The binding surface on this archaeal Archease domain-containing protein lies where helices meet a long loop, and it mixes exposed hydrophobic side chains with charged groups and accessible backbone. The binder that covers it is a nanobody (VHH). All structures and outcomes described here come from computation, not from measurement.

Target sequence: MTYRHLEHMTDAFIEVTGQTLEEAFETAGTAVVDTIFDIKSVEKKTVKKIEIKTRDLNNLLYSWLEEIIILTITDGFVGASFEVSIDKSQEYVLHATIHGEEIDFQKHHFKLEIKAPTFHLMEIKQEKPIVMRFLLDL

Starting nanobody: EVQLVESGGGVVQPGGSLRLSCAASGFTLSDHWMYWYRQAAGIERELIATILIGGKTWYVDSVKGRFTISRDNSENTMYLQMNSLRAEDTGLYYCARPVDGEEGAGYWGQGTLVTVSS

Predicted structure:
């Protein structure tokens, strides 16, 4: 699984790929944190668990990205690794375990502030591989 | 237009206190991480304190326990209370709102000078 930044004038436009939807969502979490800090510097000291339920996949991705951003920006918890399971029946249900630690601006090498995800340019292609693109408002 | 204006610097003896202010205009201060940096002569700016959107704070080890960052959202103003000042705290103090890379993406004030001398 890989991710890359796409060209955009004012915001972070990110593309992720994965062999499964869960892998793509895990990679998206990694990409968000790595946009803000050097994720390689983040240790796995504590755990946060998340549950998200939405009716469609775009809202699931938006909510996932938003939760990671809120954890980082508001709560001061920065994730190092992301374990995601997604079940689909009448609705999408995402369960995640995020391993990380409290923010340290020197240790983690702050790069860039993110305000929020957007639905603008959001794209999820459930092909092989799965490709997701999303824009983060800076 | 985004502007940041620092004030409250001055000359103080070791062990003294100062309170710096950062008045923000053109944006809502509580919607962003806000930073205090300091710069001693001939040295690059050093990040010393941060206040997150939710109010959680972070300090570099050299000032932890002596400096307190806070904000007043009704006045759109951030503060740095500096206690137990030392000679090595002398420098130009900036409030900042960086966005992306330090070259042209961030917003900085003009700085306010703090001199700690006996």
């Amino acid at each position: 699984m890989t991710y890359r930044h796409l060209e955009h004038m004012t915001d972070a436009f990110i593309e992720v790929t994965g062999q499964t939807l869960e892998e793509a969502f895990e990679t998206a979490g990694t990409a968000v944190v790595d946009t803000i800090f050097d994720i390689k510097s983040v240790e796995k000291k504590t755990v946060k668990k998340i549950e998200i339920k939405t009716r469609d996949l775009n809202n699931l991705l938006y909510s996932w990205l938003e939760e990671i951003i809120i954890l980082t920006i508001t709560d001061g918890f920065v994730g190092a690794s992301f374990e995601v399971s997604i079940d689909k029946s009448q609705e999408y249900v995402l369960h995640a375990t995020i391993h990380g630690e409290e923010i340290d601006f020197q240790k983690h090498h702050f790069k860039l502030e993110i305000k929020a995800p957007t639905f603008h340019l959001m794209e999820i292609k459930q092909e092989k591989p799965i490709v997701m693109r999303f824009l983060l408002d800076l | 237009e985004v502007q940041l204006v620092e004030s409250g610097g001055g000359v103080v003896q070791p062990g003294g206190s100062l309170r710096l202010s950062c008045a923000a205009s053109g944006f809502t201060l509580s919607d962003h991480w806000m930073y205090w940096y300091r710069q001693a002569a001939g040295i690059e700016r050093e990040l010393i304190a941060t206040i997150l959107i939710g109010g959680k704070t972070w300090y570099v080890d050299s000032v932890k326990g002596r400096f307190t960052i806070s904000r007043d959202n009704s006045e759109n103003t951030m503060y740095l209370q500096m206690n137990s000042l030392r000679a090595e705290d002398t420098g130009l103090y900036y409030c900042a709102r960086p966005v992306d890379g330090e070259e042209g993406a961030g917003y900085w004030g003009q700085g306010t000078l703090v001199t700690v001398s006996s």

Residues are numbered sequentially along each chain, not by an antibody scheme. In the starting model, W33 in the binder's CDR1 lies against target I36, F37, I73, F105 and F110. Binder L47 in the framework and T50, L52 and W58 in CDR2 gather around target F105. Each trial edits the working design, the best sequence so far, and is judged against it.

Trial 1 makes the edits L52M/W58Y/A105E. Binder L52 touches target I73 and F105, W58 rests on target D104, F105 and Q106, and A105 in CDR3 has no stable partner. Predicted binding is reduced. The variant cannot be placed reliably on the target, and the effects of its edits cannot be separated.

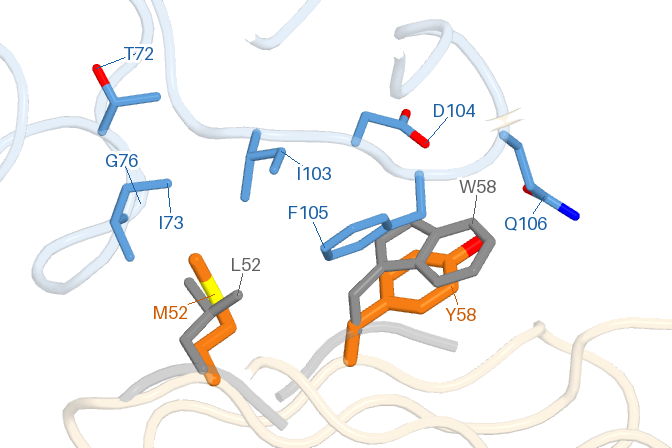
L52M/W58Y near target I73, D104, F105 and Q106, with old side chains in gray, new ones in orange and target residues in blue. Here and below, any dashes link polar atoms that lie close in one sampled model; the discussion ignores those that don't recur across predictions.

Trial 2 applies D31E/T50F/L52F to the starting sequence. D31 in CDR1 grazes target E113, while T50 and L52 both meet target F105, with L52 also reaching target I73. By the score, the variant is far inferior. No dependable binding mode emerges; two added rings may crowd target F105.

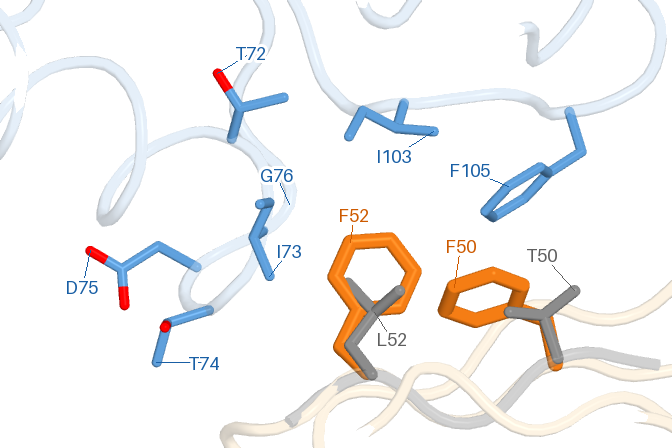
T50F/L52F beside target I73, I103 and F105.

Trial 3 combines Y35L/L52A/G54K. Besides L52, it alters Y35 in CDR1, which brushes target F105 and F110, and G54 in CDR2, which skims target I73 and T74. Predicted binding falls sharply, and the starting sequence remains the working design. The variant's placement is uncertain, but lost packing at 52 and added bulk at 54 are both plausible causes.

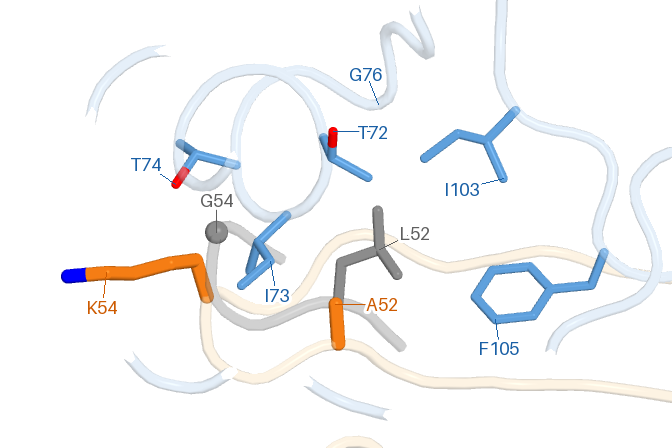
L52A/G54K with target I73, T74 and F105.

Trial 4 introduces D100S in CDR3, where the aspartate makes no lasting contact. Predicted binding is improved, and the edit is kept. S100 lies against target L112. Binder H32 gains a hydrogen bond to target E113, and binder I53 and G54 engage target T74, although W33 and framework V60 give up some contacts. A small neutral residue probably approaches this loop more easily than a carboxylate, which target E113 could repel.

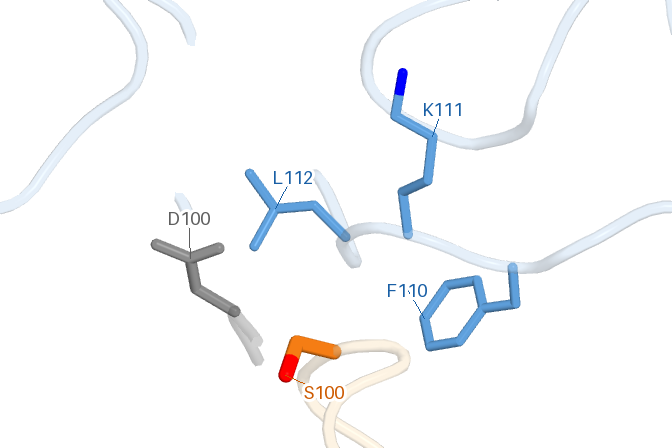
D100S next to target F110, K111 and L112.

Trial 5 tests E102L, at another binder CDR3 position with no regular partner. The result is inferior by the score, so the glutamate stays. Leucine finds no partner either, and binder K56 loses a hydrogen bond to the backbone of target D75. The local contacts do not explain the decline.

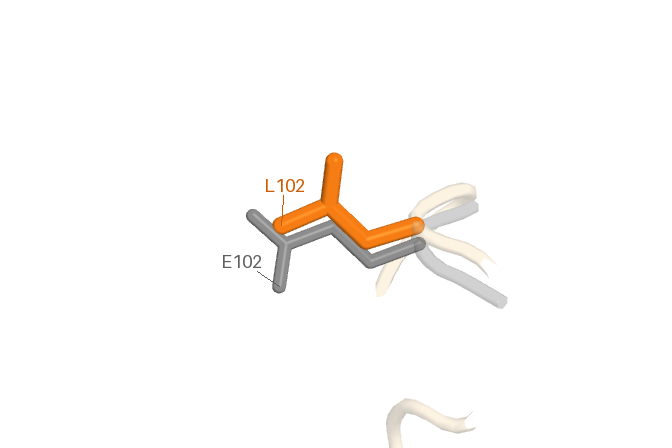
The binder edit E102L, with no target residue near enough to draw.

Trial 6 is W58H. In the working design, this tryptophan hydrogen-bonds to target D104 and covers target F105 and Q106. Predicted binding is greatly reduced, and the edit is dropped. Histidine still touches target F105 and bonds to the backbone of target I103, but lets go of D104 and Q106. Its smaller ring apparently cannot span the loop as the indole does.

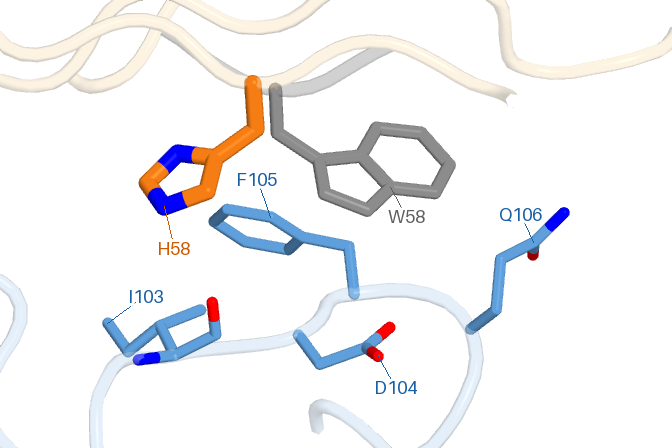
W58H against target I103, D104, F105 and Q106.

Trial 7 brings together I53D/K56H/V99K. In CDR2, I53 leans on target I73 and T74, while K56 forms a salt bridge with target E102 and bonds to the backbone of target D75. V99 in CDR3 shares a backbone hydrogen bond with target E113. The combination is superior by the score and becomes the working design.

The nanobody shifts. H56 makes a backbone-to-backbone hydrogen bond with target I73 and settles against target D75, G76 and I103. W33 trades its bond to target I73 for contacts with target I36 and E113. D53 sits near the like charge of target E113, and K99 holds nothing steadily. The new seating may outweigh these drawbacks, though this trial alone credits no single edit.

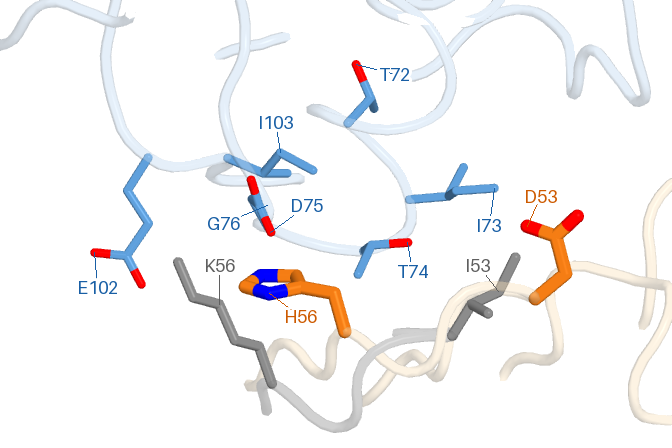
I53D/K56H among target I73, T74, D75, G76, E102 and I103.

Trial 8 reverses one of those edits with H56K, replacing the ring that lies on target D75, G76 and I103. A large reduction in predicted binding follows, and H56 is retained. Lysine recovers its bonds to target E102 and D75, but the backbone bond from position 56 to target I73 disappears, as does the contact of binder L52 with that residue. In this background, close packing by the ring seems worth more than a salt bridge, whose charges must compete with water.

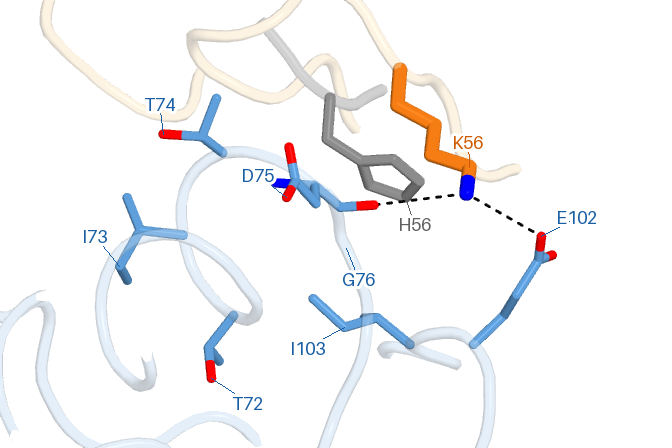
H56K with target I73, D75, E102 and I103.

Trial 9 makes G55R, at a CDR2 glycine in faint contact with target I73. The variant scores as far inferior and is set aside. Arginine gains no stable contact, and binder H56 loses its backbone bond to target I73. Glycine may allow a turn geometry that arginine adopts poorly.

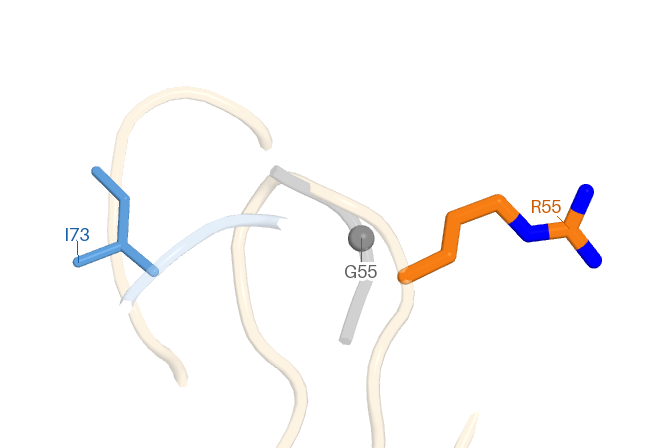
G55R near target I73.

Trial 10 examines S100F. At this stage the serine hydrogen-bonds to the backbone of target L138. Predicted binding is reduced, so serine remains. Phenylalanine reaches target T10 and L138, but the hydrogen bond is gone and binder E103 leaves target L112. The bulky ring probably displaces CDR3 at a cost that its own packing does not repay.

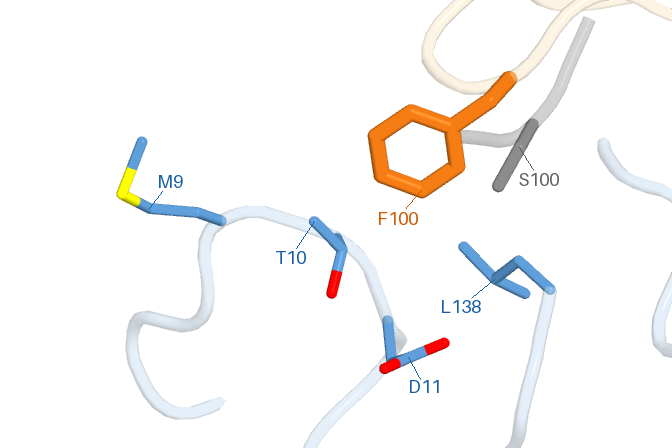
S100F beside target M9, T10, D11 and L138.

Trial 11 restores the original residue with K99V, removing a lysine that has no consistent partner. This improves predicted binding and is carried forward. Valine only grazes target L112, but binder Y35 now meets target F105, and binder G101 pairs its backbone with that of target K111. Some contacts lapse, including the bond from binder S100 to target L138. The benefit is likely indirect, with the branched valine shaping CDR3.

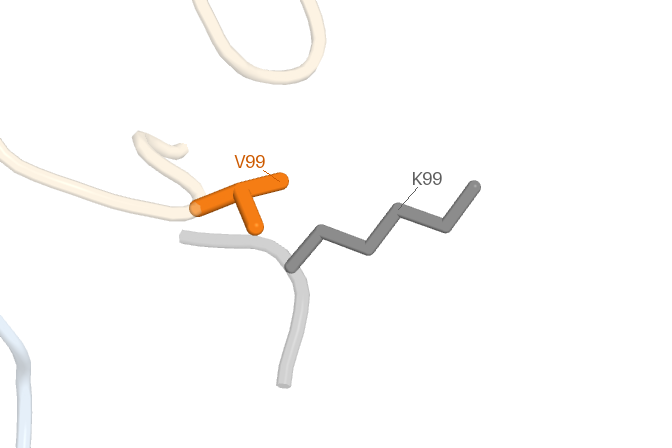
K99V, with no target residue within drawing distance.

Trial 12 turns to H56S. The histidine now contacts target T74, D75, G76 and I103 and keeps its backbone bond to target I73. Predicted binding drops steeply, and the working design stands. No trustworthy arrangement is found for the variant. Serine is presumably too short to fill the site, and together with the lysine result this suggests a need for the ring's shape.

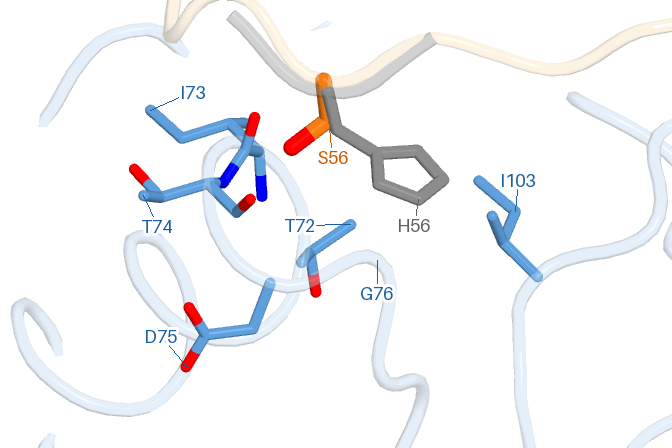
H56S laid onto the earlier design's pose, near target I73, T74, D75, G76 and I103.

Trial 13 comprises D31S/L52D/S100M. D31 lightly contacts target E113 and K115, L52 sits on target I73 and F105, and S100 brushes target F110 and K111. The score marks this variant as far inferior, and it is discarded. Its position on the target is unresolved. Burying a charge at 52 is a likely penalty, but the other edits may contribute.

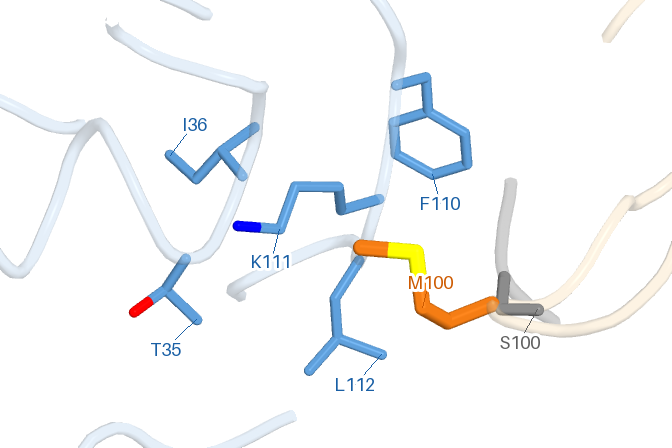
S100M laid onto the earlier design's pose, with target I36, F110, K111 and L112.

Trial 14 tries G54V, where the glycine just reaches target I73 and T74. Predicted binding is much reduced, so glycine is kept. The model settles on no convincing complex. Valine may clash with the target helix or strain the CDR2 turn, either of which would also fit the earlier variant containing G54K.

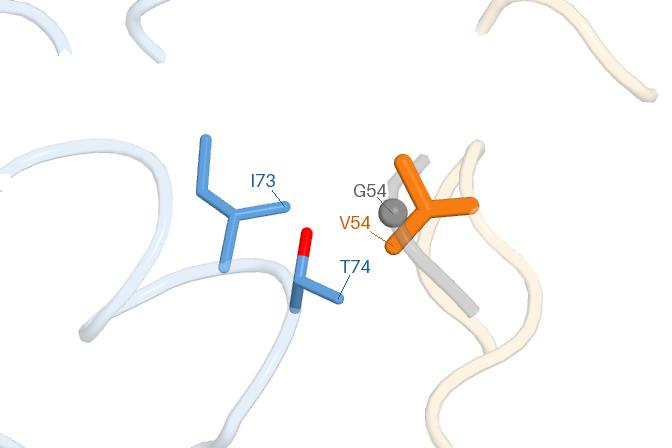
G54V next to target I73 and T74.

Trial 15 changes CDR2 with L52M/D53T/H56R. L52 touches target I73 and F105, D53 lies near target E113, and H56 follows target residues I73 to G76 and reaches I103. The variant is far inferior by the score and is not adopted. M52 contacts target G76 and F105, T53 hydrogen-bonds to target I73 and T74, and R56 engages target D75 and E102 as lysine did. Binder W33 shifts away from target I36 and E113. The added polar bonds seem not to compensate for the lost seating, although no edit is isolated here.

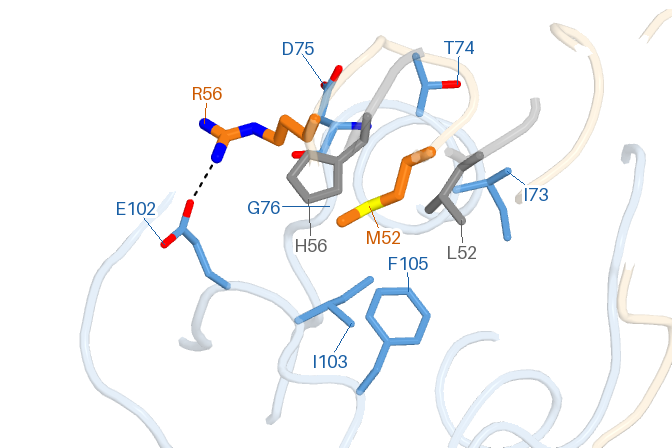
L52M/H56R among target I73, D75, G76, E102 and F105.

The best design overall comes from trial 11 and differs from the start by I53D/K56H/D100S. Its predicted binding is greatly improved over that of the starting nanobody, and its interface is modelled with confidence.

Final nanobody: EVQLVESGGGVVQPGGSLRLSCAASGFTLSDHWMYWYRQAAGIERELIATILDGGHTWYVDSVKGRFTISRDNSENTMYLQMNSLRAEDTGLYYCARPVSGEEGAGYWGQGTLVTVSS

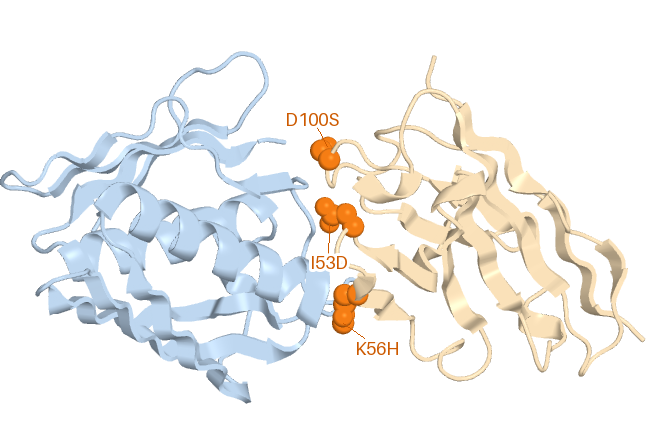
The whole final complex, with the target in pale blue, the binder in pale orange and the side chains of I53D/K56H/D100S as orange spheres.

Against this target, the predictions favor a binder that covers target I73, F105 and F110 with aromatic and aliphatic side chains. Binder W33, L52 and W58 carry this patch, supported by Y35, L47 and T50, and position 58 prefers the broad indole to histidine. At binder position 56, they favor a histidine lying close to the end of the target helix over either a short serine or a long cation reaching for target E102. Binder positions 54 and 55 do best as glycine, and CDR3 prefers valine at 99 and a small neutral residue at 100. D53 is tolerated near target E113, but its own value is untested. The changes to avoid are bulk in the CDR2 turn, disturbance of the packing around target F105, and large hydrophobic residues at binder positions 100 and 102.